User: The target is daunorubicin C-13 ketoreductase: MRVFITGSADGLGRATAATLLGDGHDVIVHARSTERLAAVRDLLDRGATGVTGDLADPGAVRSVADQVNQGGPVDAVIHNAGVLDSPDVMSVNVVAPYLLTALIGQPRRLVYLSSGMHRGGRADVSRVRGGGSYSDSKLLVTTLALAVARRWPGTTSNAVDPGWVPTRMGGPGAPDDLRLGHLTQEWLATGDDRRAATTGGYWFHQRQQEPHPAAKDKEFQDDLLTELADLTGTRLD

The starting nanobody, numbered sequentially, is: QVQLVESGGGLVQAGGSLRLSCAASGFSIEYANAAWYRQAPGKEREWVAAIMSEGNITKYADSVKGRFTISRDNAKNTVYLQMNSLKPEDTAVYYCYVLGDRKYWGQGTQVTVSA

Folding the sequences together gives this model.
Amino acid sequence: MRVFITGSADGLGRATAATLLGDGHDVIVHARSTERLAAVRDLLDRGATGVTGDLADPGAVRSVADQVNQGGPVDAVIHNAGVLDSPDVMSVNVVAPYLLTALIGQPRRLVYLSSGMHRGGRADVSRVRGGGSYSDSKLLVTTLALAVARRWPGTTSNAVDPGWVPTRMGGPGAPDDLRLGHLTQEWLATGDDRRAATTGGYWFHQRQQEPHPAAKDKEFQDDLLTELADLTGTRLD
Amino acid sequence: QVQLVESGGGLVQAGGSLRLSCAASGFSIEYANAAWYRQAPGKEREWVAAIMSEGNITKYADSVKGRFTISRDNAKNTVYLQMNSLKPEDTAVYYCYVLGDRKYWGQGTQVTVSA
Repeated sequence: MRVFITGSADGLGRATAATLLGDGHDVIVHARSTERLAAVRDLLDRGATGVTGDLADPGAVRSVADQVNQGGPVDAVIHNAGVLDSPDVMSVNVVAPYLLTALIGQPRRLVYLSSGMHRGGRADVSRVRGGGSYSDSKLLVTTLALAVARRWPGTTSNAVDPGWVPTRMGGPGAPDDLRLGHLTQEWLATGDDRRAATTGGYWFHQRQQEPHPAAKDKEFQDDLLTELADLTGTRLD
Repeated sequence: QVQLVESGGGLVQAGGSLRLSCAASGFSIEYANAAWYRQAPGKEREWVAAIMSEGNITKYADSVKGRFTISRDNAKNTVYLQMNSLKPEDTAVYYCYVLGDRKYWGQGTQVTVSA
């Protein structure tokens, strides 16, 4: 399969890319800059394709979509990139996944990284424009995943809580197994298992869980898509 | 205004018990991940126990498993570490850590276990 993974220069995204390359898939890795792409030179040497762009910048996000599309159709996209304590939290965690979803040719499978912290998010779509927290961003990206599942019946779309894993974002001594932290994304993106063909799910370590109720609310989903379309000038078709 | 404050440390004889508390103010711990770390003199800070936001799942370092219990009380916005069957090697400064919308560290509380 041909798989695109955002934020794959380190952490979970890098581990996911390395695993999928080892499984014999065609992997497109992403870093925010050419300098950062050097961190995955070993993956590029193993045949991964590299794309660059700062996901905090909508123009760069459009360029990333163009770079991915120039290589032909993708079978899966893993929206892994995210930031925690940053003024760019909404741009990176929500707006960029939305734009990439709208602009990359429709894959068979979509995976969006959520978090258990999404449950503490506020059900307010205006937060994408500013003043939103990390928890708000993860509620909104979870809502986006479920909205896409409704809108694109030919595509599976799922949200994944990777758990609390030992990465730069998770901090030094995060207790979860790094393998379990990326297993669900790989399995949803490329697995042959009947359960991996599920759509509109919220997952933790290959187990489906109930998300925040707002994420399942069709009206809230539609309000989010309208807000993002107005904000970006780009519709999800 | 935003802070974590540990309490409940002190001097205890081997075999005794202590309960550490970590009170959060200025933010909610309800959906945050929390952990306890410790640092003995001349050693690196090490992870002790964690409680995750998802499913209230707990995990422990092998050195404390079966003796220590991490818990949380969201109504009091507080994380706890119950330490039973204490040993001299448990002597350290204990730090509370919360991963929410930001990374939060407490100031530490001293635990000293005498032989």

Where do they meet?

Reply: The binder's CDR1 lies against target R119, G120 and W164, CDR2 reaches P175, D176 and F204, and CDR3 meets L84, D85, Y134 and S135. All structures and binding outcomes here are computed predictions, not measurements.

User: The first trial is E54S. Binder E54, in CDR2, forms a salt bridge with target R119 but sits near the like-charged D161. What happens?

Reply: It scores about level with the start, which stays the best design so far. S54 hydrogen-bonds to target D161 and touches F204. Relief from repulsion may offset the lost salt bridge.

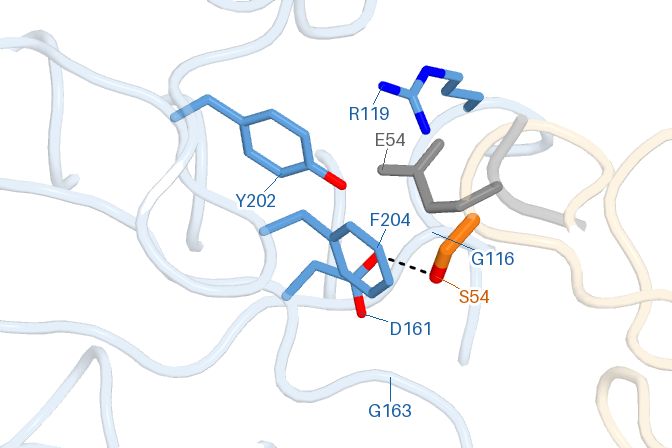
E54S near target R119, D161 and F204, with the old side chain gray, the new one orange and target residues blue. Here and below, any dashes link polar atoms that lie close in one sampled model; some don't hold up in repeat predictions, and the text doesn't count them.

User: What about G100A in CDR3, where the glycine only grazes target L84 and M117?

Reply: The mutation is predicted to be tolerated, without gain, and is not kept. Alanine grazes the same residues, so its methyl group seems to add little.

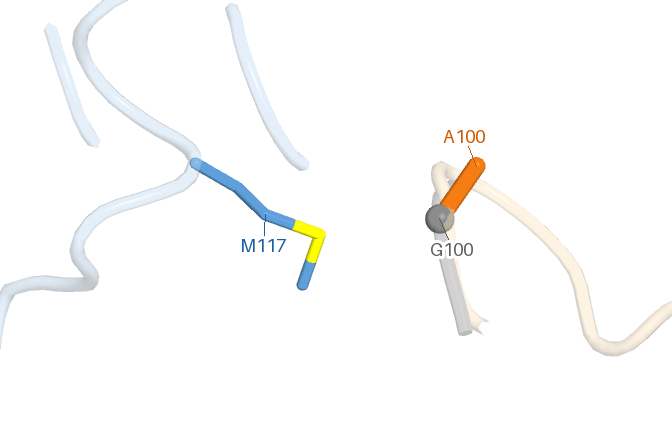
G100A beside target M117.

User: And G55E? This CDR2 glycine has no lasting contact with the target.

Reply: It is predicted to bind better and becomes the best design so far. E55 forms a salt bridge with target R207 and a hydrogen bond with Q209, while binder S53 and E54 gain contacts with target G116 and Y202. The glutamate probably reaches polar partners that glycine cannot.

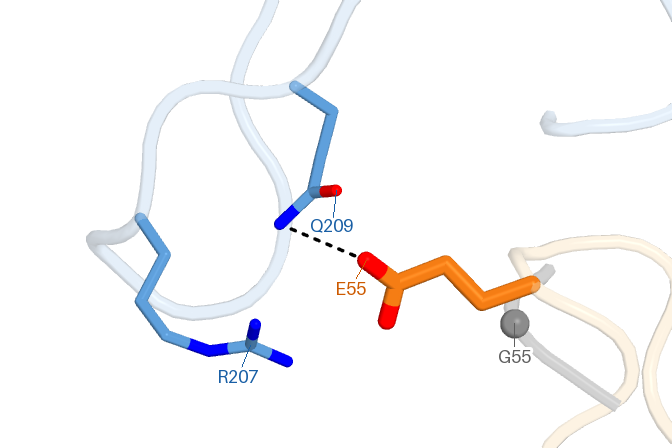
G55E with target R207 and Q209.

User: Next is N33H/A34P/E55G. In CDR1, N33 rests against target W164 and A34 brushes it, while E55 engages R207 and Q209.

Reply: This scores below the best design so far and is dropped. H33 and P34 keep similar contacts, but G55 has none, and binder A35 loses W164. Removing the glutamate plausibly costs something, though the CDR1 mutations may contribute too.

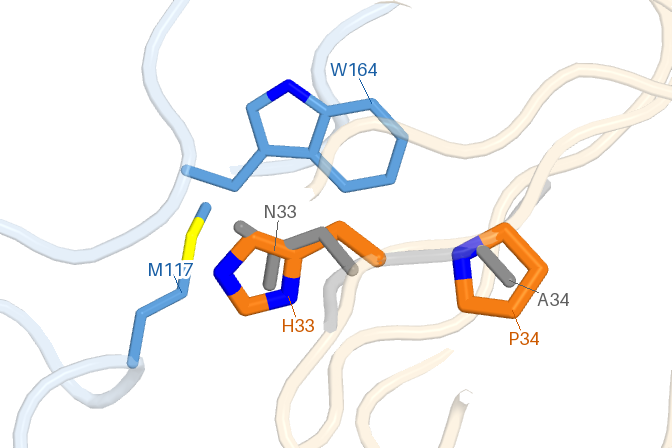
N33H and A34P near target M117 and W164.

User: How does I57T fare? Binder I57, in CDR2, leans on target F204.

Reply: It is about equal by the score and is not adopted. The smaller threonine makes no persistent contact, suggesting that isoleucine's contact with F204 is worth little.

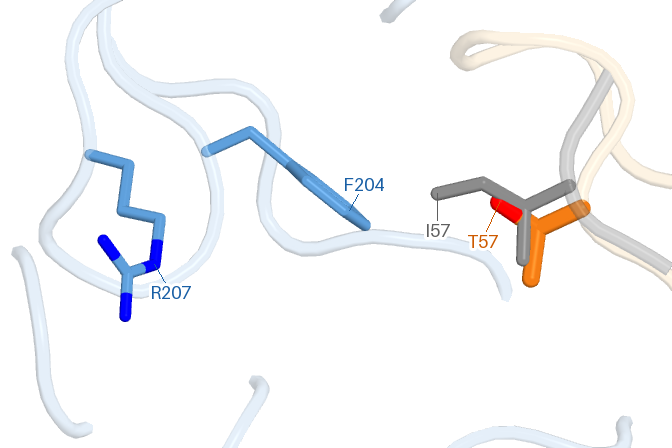
I57T near target F204 and R207.

User: What does Y31M do? That CDR1 tyrosine lies against target R119 and G120.

Reply: The design is far less likely to bind, by the model, so tyrosine stays. Methionine touches the same pair, but binder S53 and E54 lose contacts with target G116 and Y202. A flat, rigid ring may fit this helical surface better than a flexible chain.

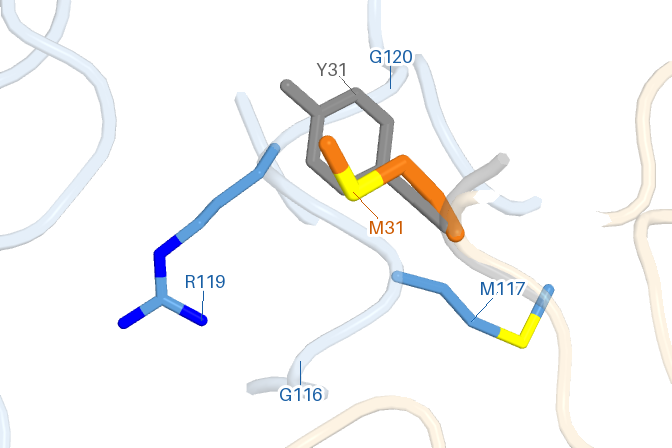
Y31M against target R119 and G120.

User: And I57R, replacing the isoleucine that rests on target F204?

Reply: It is predicted to be advantageous and joins G55E in the best design so far. R57 keeps the F204 contact and adds a salt bridge with target D176, although binder E54 loses R119 and Y202. Arginine probably suits the spot because its long chain can lie along the ring while its charged tip meets the acid.

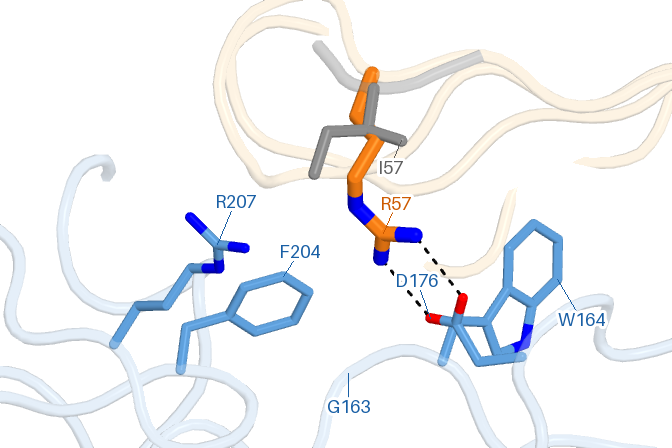
I57R with target D176 and F204.

User: What about Y97F, where the CDR3 tyrosine sits against target W164?

Reply: It scores much the same, and Y97 is retained. Phenylalanine still meets W164, so the hydroxyl seems dispensable. A few contacts disappear elsewhere, including the salt bridge from binder R102 to target D85, at no evident cost.

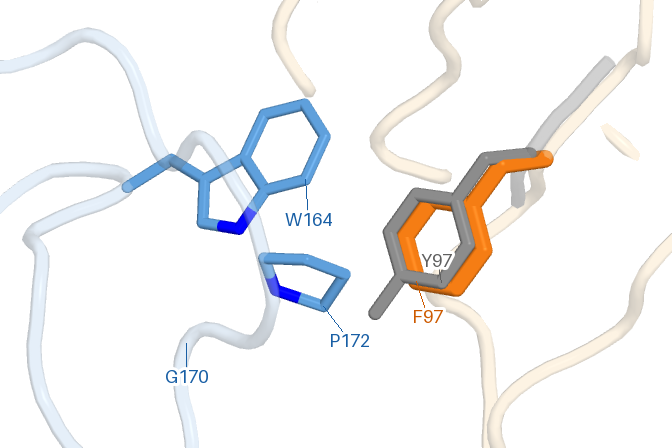
Y97F near target W164, G170 and P172.

User: Then N33K, at the asparagine that touches target W164?

Reply: It is far inferior by the score and is discarded. Lysine still touches W164, so the contacts do not explain the drop. A long, charged side chain may be hard to accommodate beside the tryptophan.

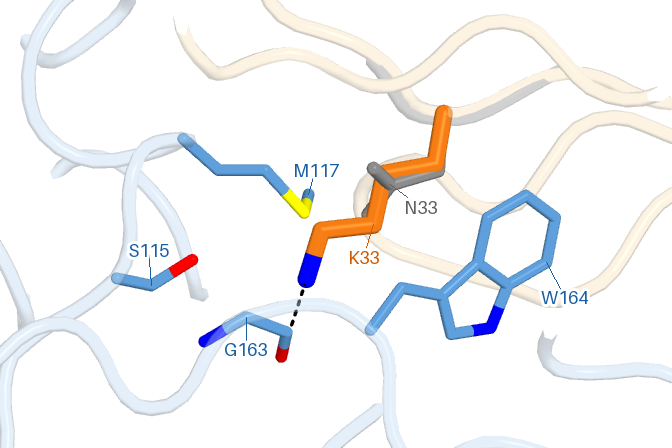
N33K beside target M117 and W164.

User: Consider D101T in CDR3. Binder D101 touches target S133 and Y134, and hydrogen-bonds to the backbone of Y134 and S135 and to the S135 side chain.

Reply: This is predicted to be severely damaging, so aspartate stays. Threonine makes none of those bonds and only skims target L84, D85 and S133. A carboxylate is well suited to accepting hydrogen bonds from backbone amides, a job a hydroxyl apparently cannot take over here.

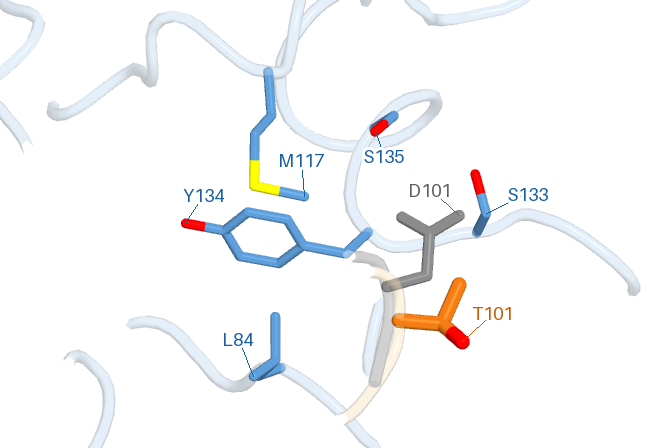
D101T near target S133, Y134 and S135.

User: What of A34R/E54N/R102K? A34 brushes target W164, E54 now touches D161 and F204 with the like charge of D161 and D176 close by, and R102, in CDR3, forms a salt bridge with D85.

Reply: The combination scores above the best design so far, and all three mutations carry forward. N54 hydrogen-bonds to target D161 and Q209 and keeps F204. R34 has no stable contact, and K102 touches D85 without the salt bridge. Replacing an acid among acids with a neutral amide is an appealing explanation, but the trial does not separate the mutations.

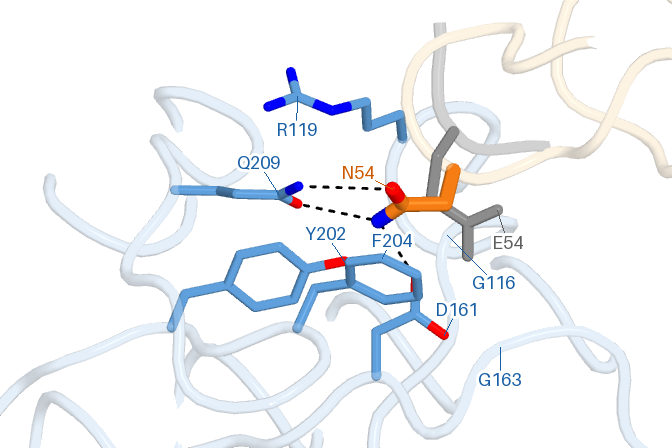
E54N among target D161, F204 and Q209.

User: And M52S/S53G/R57I, all in CDR2? M52 contacts target W164 and P175, S53 contacts G116 and M117, and R57 engages D176 and F204.

Reply: It is about as likely to bind, by the model, and is not kept. S52 still meets W164, G53 loses contact, and I57 touches P175 and D176. The salt bridges from binder positions 57 and 59 both vanish, but new contacts, such as binder A50 with target P175 and E55 with F204, may compensate.

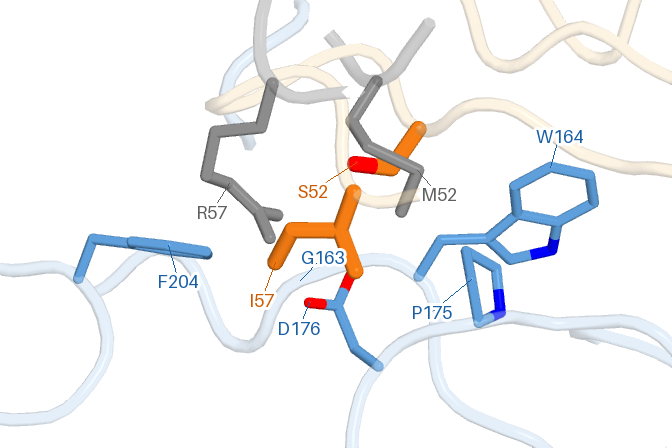
M52S and R57I near target W164, P175, D176 and F204.

User: How about D101A, at the aspartate bonded to target Y134 and S135?

Reply: It is predicted to bind much worse and is set aside. Alanine makes only glancing contact with target L84 and D85. Its side chain cannot hydrogen-bond, which likely accounts for the loss.

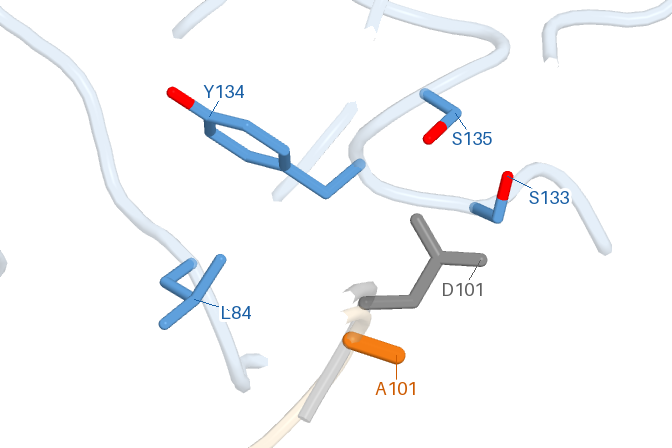
D101A near target L84, Y134 and S135.

User: Next comes N54E/E55G/K102R. N54 bonds to target D161 and Q209 and touches F204, E55 by now only brushes Q209, and K102 touches D85.

Reply: It is inferior by the score, so the best design so far stands. R102 regains the D85 salt bridge, but E54 puts a negative charge back beside D161 without the hydrogen bonds, and G55 touches nothing consistently. This fits a preference for a neutral position 54, though the effect of losing E55 is mixed in.

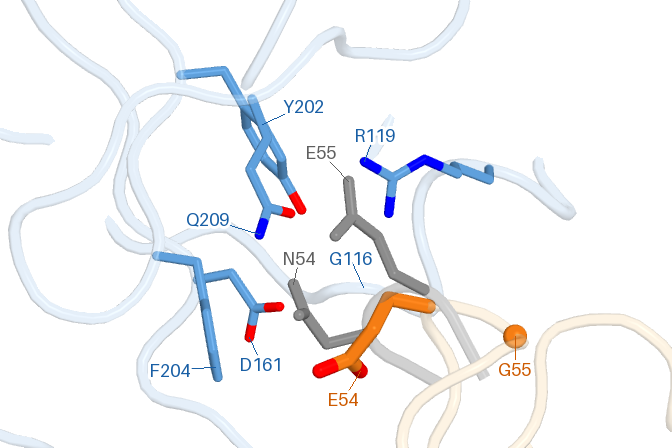
N54E and E55G near target D161, F204 and Q209.

User: What happens with N54Q/K59H/D101E? N54 bonds to target D161 and Q209, K59 in CDR2 touches P175 and pairs with D176, and D101 bonds to Y134 and S135.

Reply: It scores far below the best design so far and is dropped. Q54 keeps Q209 and F204 but loses D161, H59 keeps P175 but loses the salt bridge, and E101 retains the aspartate's contacts. Binder S53 also loses target G116 and M117. The weakened CDR2 contacts or the glutamate's extra length could be responsible.

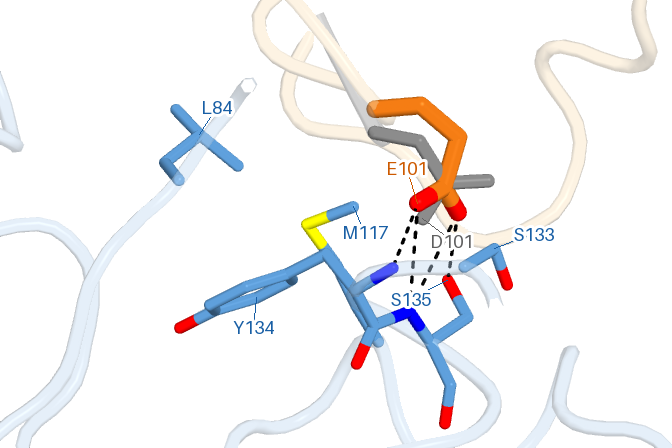
D101E with target S133, Y134 and S135.

User: And S53L/E55Q/G100W? S53 sits against target G116 and M117, E55 brushes Q209, and G100 grazes L84 and M117.

Reply: Together they are predicted to be highly damaging and are not adopted. L53 and Q55 keep similar contacts. W100 meets target S135, while binder D101 loses its contacts with S133 and Y134 and its bond to the S135 backbone. The bulky tryptophan may crowd its neighbor, although no trial tests it alone.

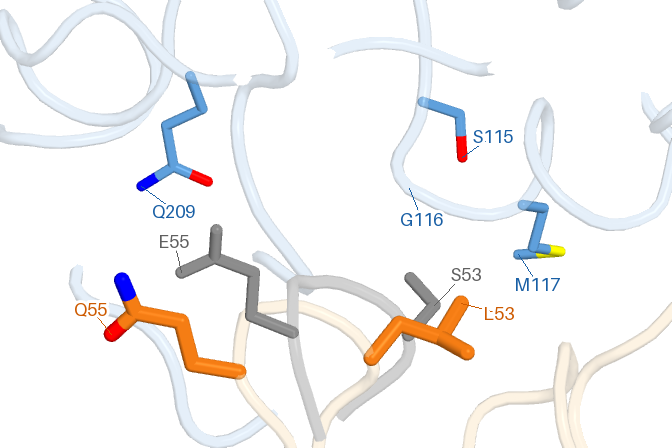
S53L and E55Q near target G116, M117 and Q209.

User: What does D101S do, at the aspartate that bonds to target Y134 and S135?

Reply: It is predicted to bind worse, so D101 remains. Serine stays near target S133, Y134 and S135 but touches them only lightly, without the hydrogen bonds. As with threonine and alanine, the missing carboxylate is the likely cause, though the drop is smaller.

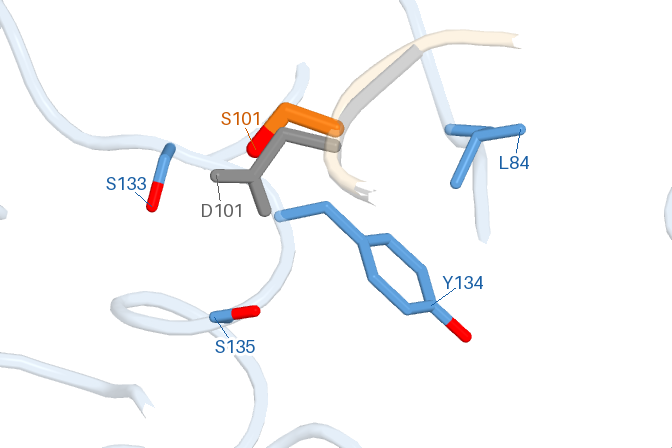
D101S near target S133, Y134 and S135.

User: Which design is best overall?

Reply: The one carrying A34R/E54N/G55E/I57R/R102K. It scores far above the start, and its interface is modelled with confidence.

Its sequence is: QVQLVESGGGLVQAGGSLRLSCAASGFSIEYANRAWYRQAPGKEREWVAAIMSNENRTKYADSVKGRFTISRDNAKNTVYLQMNSLKPEDTAVYYCYVLGDKKYWGQGTQVTVSA

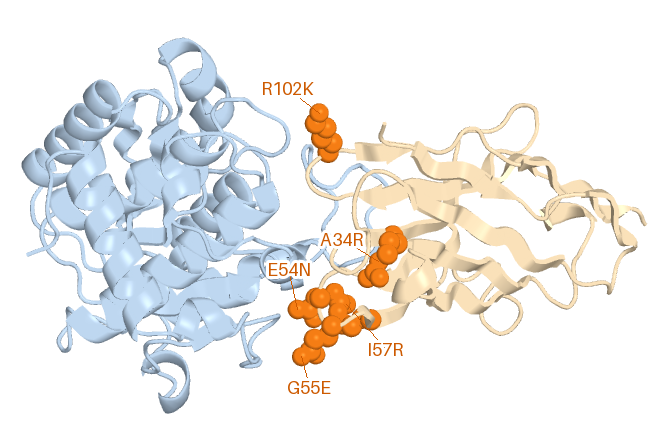
The final complex, with the target pale blue, the binder pale orange and side chains that differ from the start as orange spheres.

User: So what does this target want from a binder?

Reply: The predictions favor aspartate at binder position 101, bonded to target Y134 and S135, and tyrosine at 31, against R119 and G120. Target W164 is surrounded by binder N33, A35, A50, M52, Y97 and L99. There, asparagine is preferred to lysine at 33, while either tyrosine or phenylalanine serves at 97.

In CDR2, they favor arginine at 57, which joins K59 in pairing with target D176, although one remodelled loop scores as well without those salt bridges. Glutamate at 55 helps when introduced, though its contacts later fade. A neutral amide at 54 appears to suit target D161 and Q209, but that evidence comes from combined mutations.

The predictions argue against threonine, alanine or serine at 101, methionine at 31 and lysine at 33. More tentatively, they disfavor an acid at 54 and a bulky residue at 100, next to the aspartate.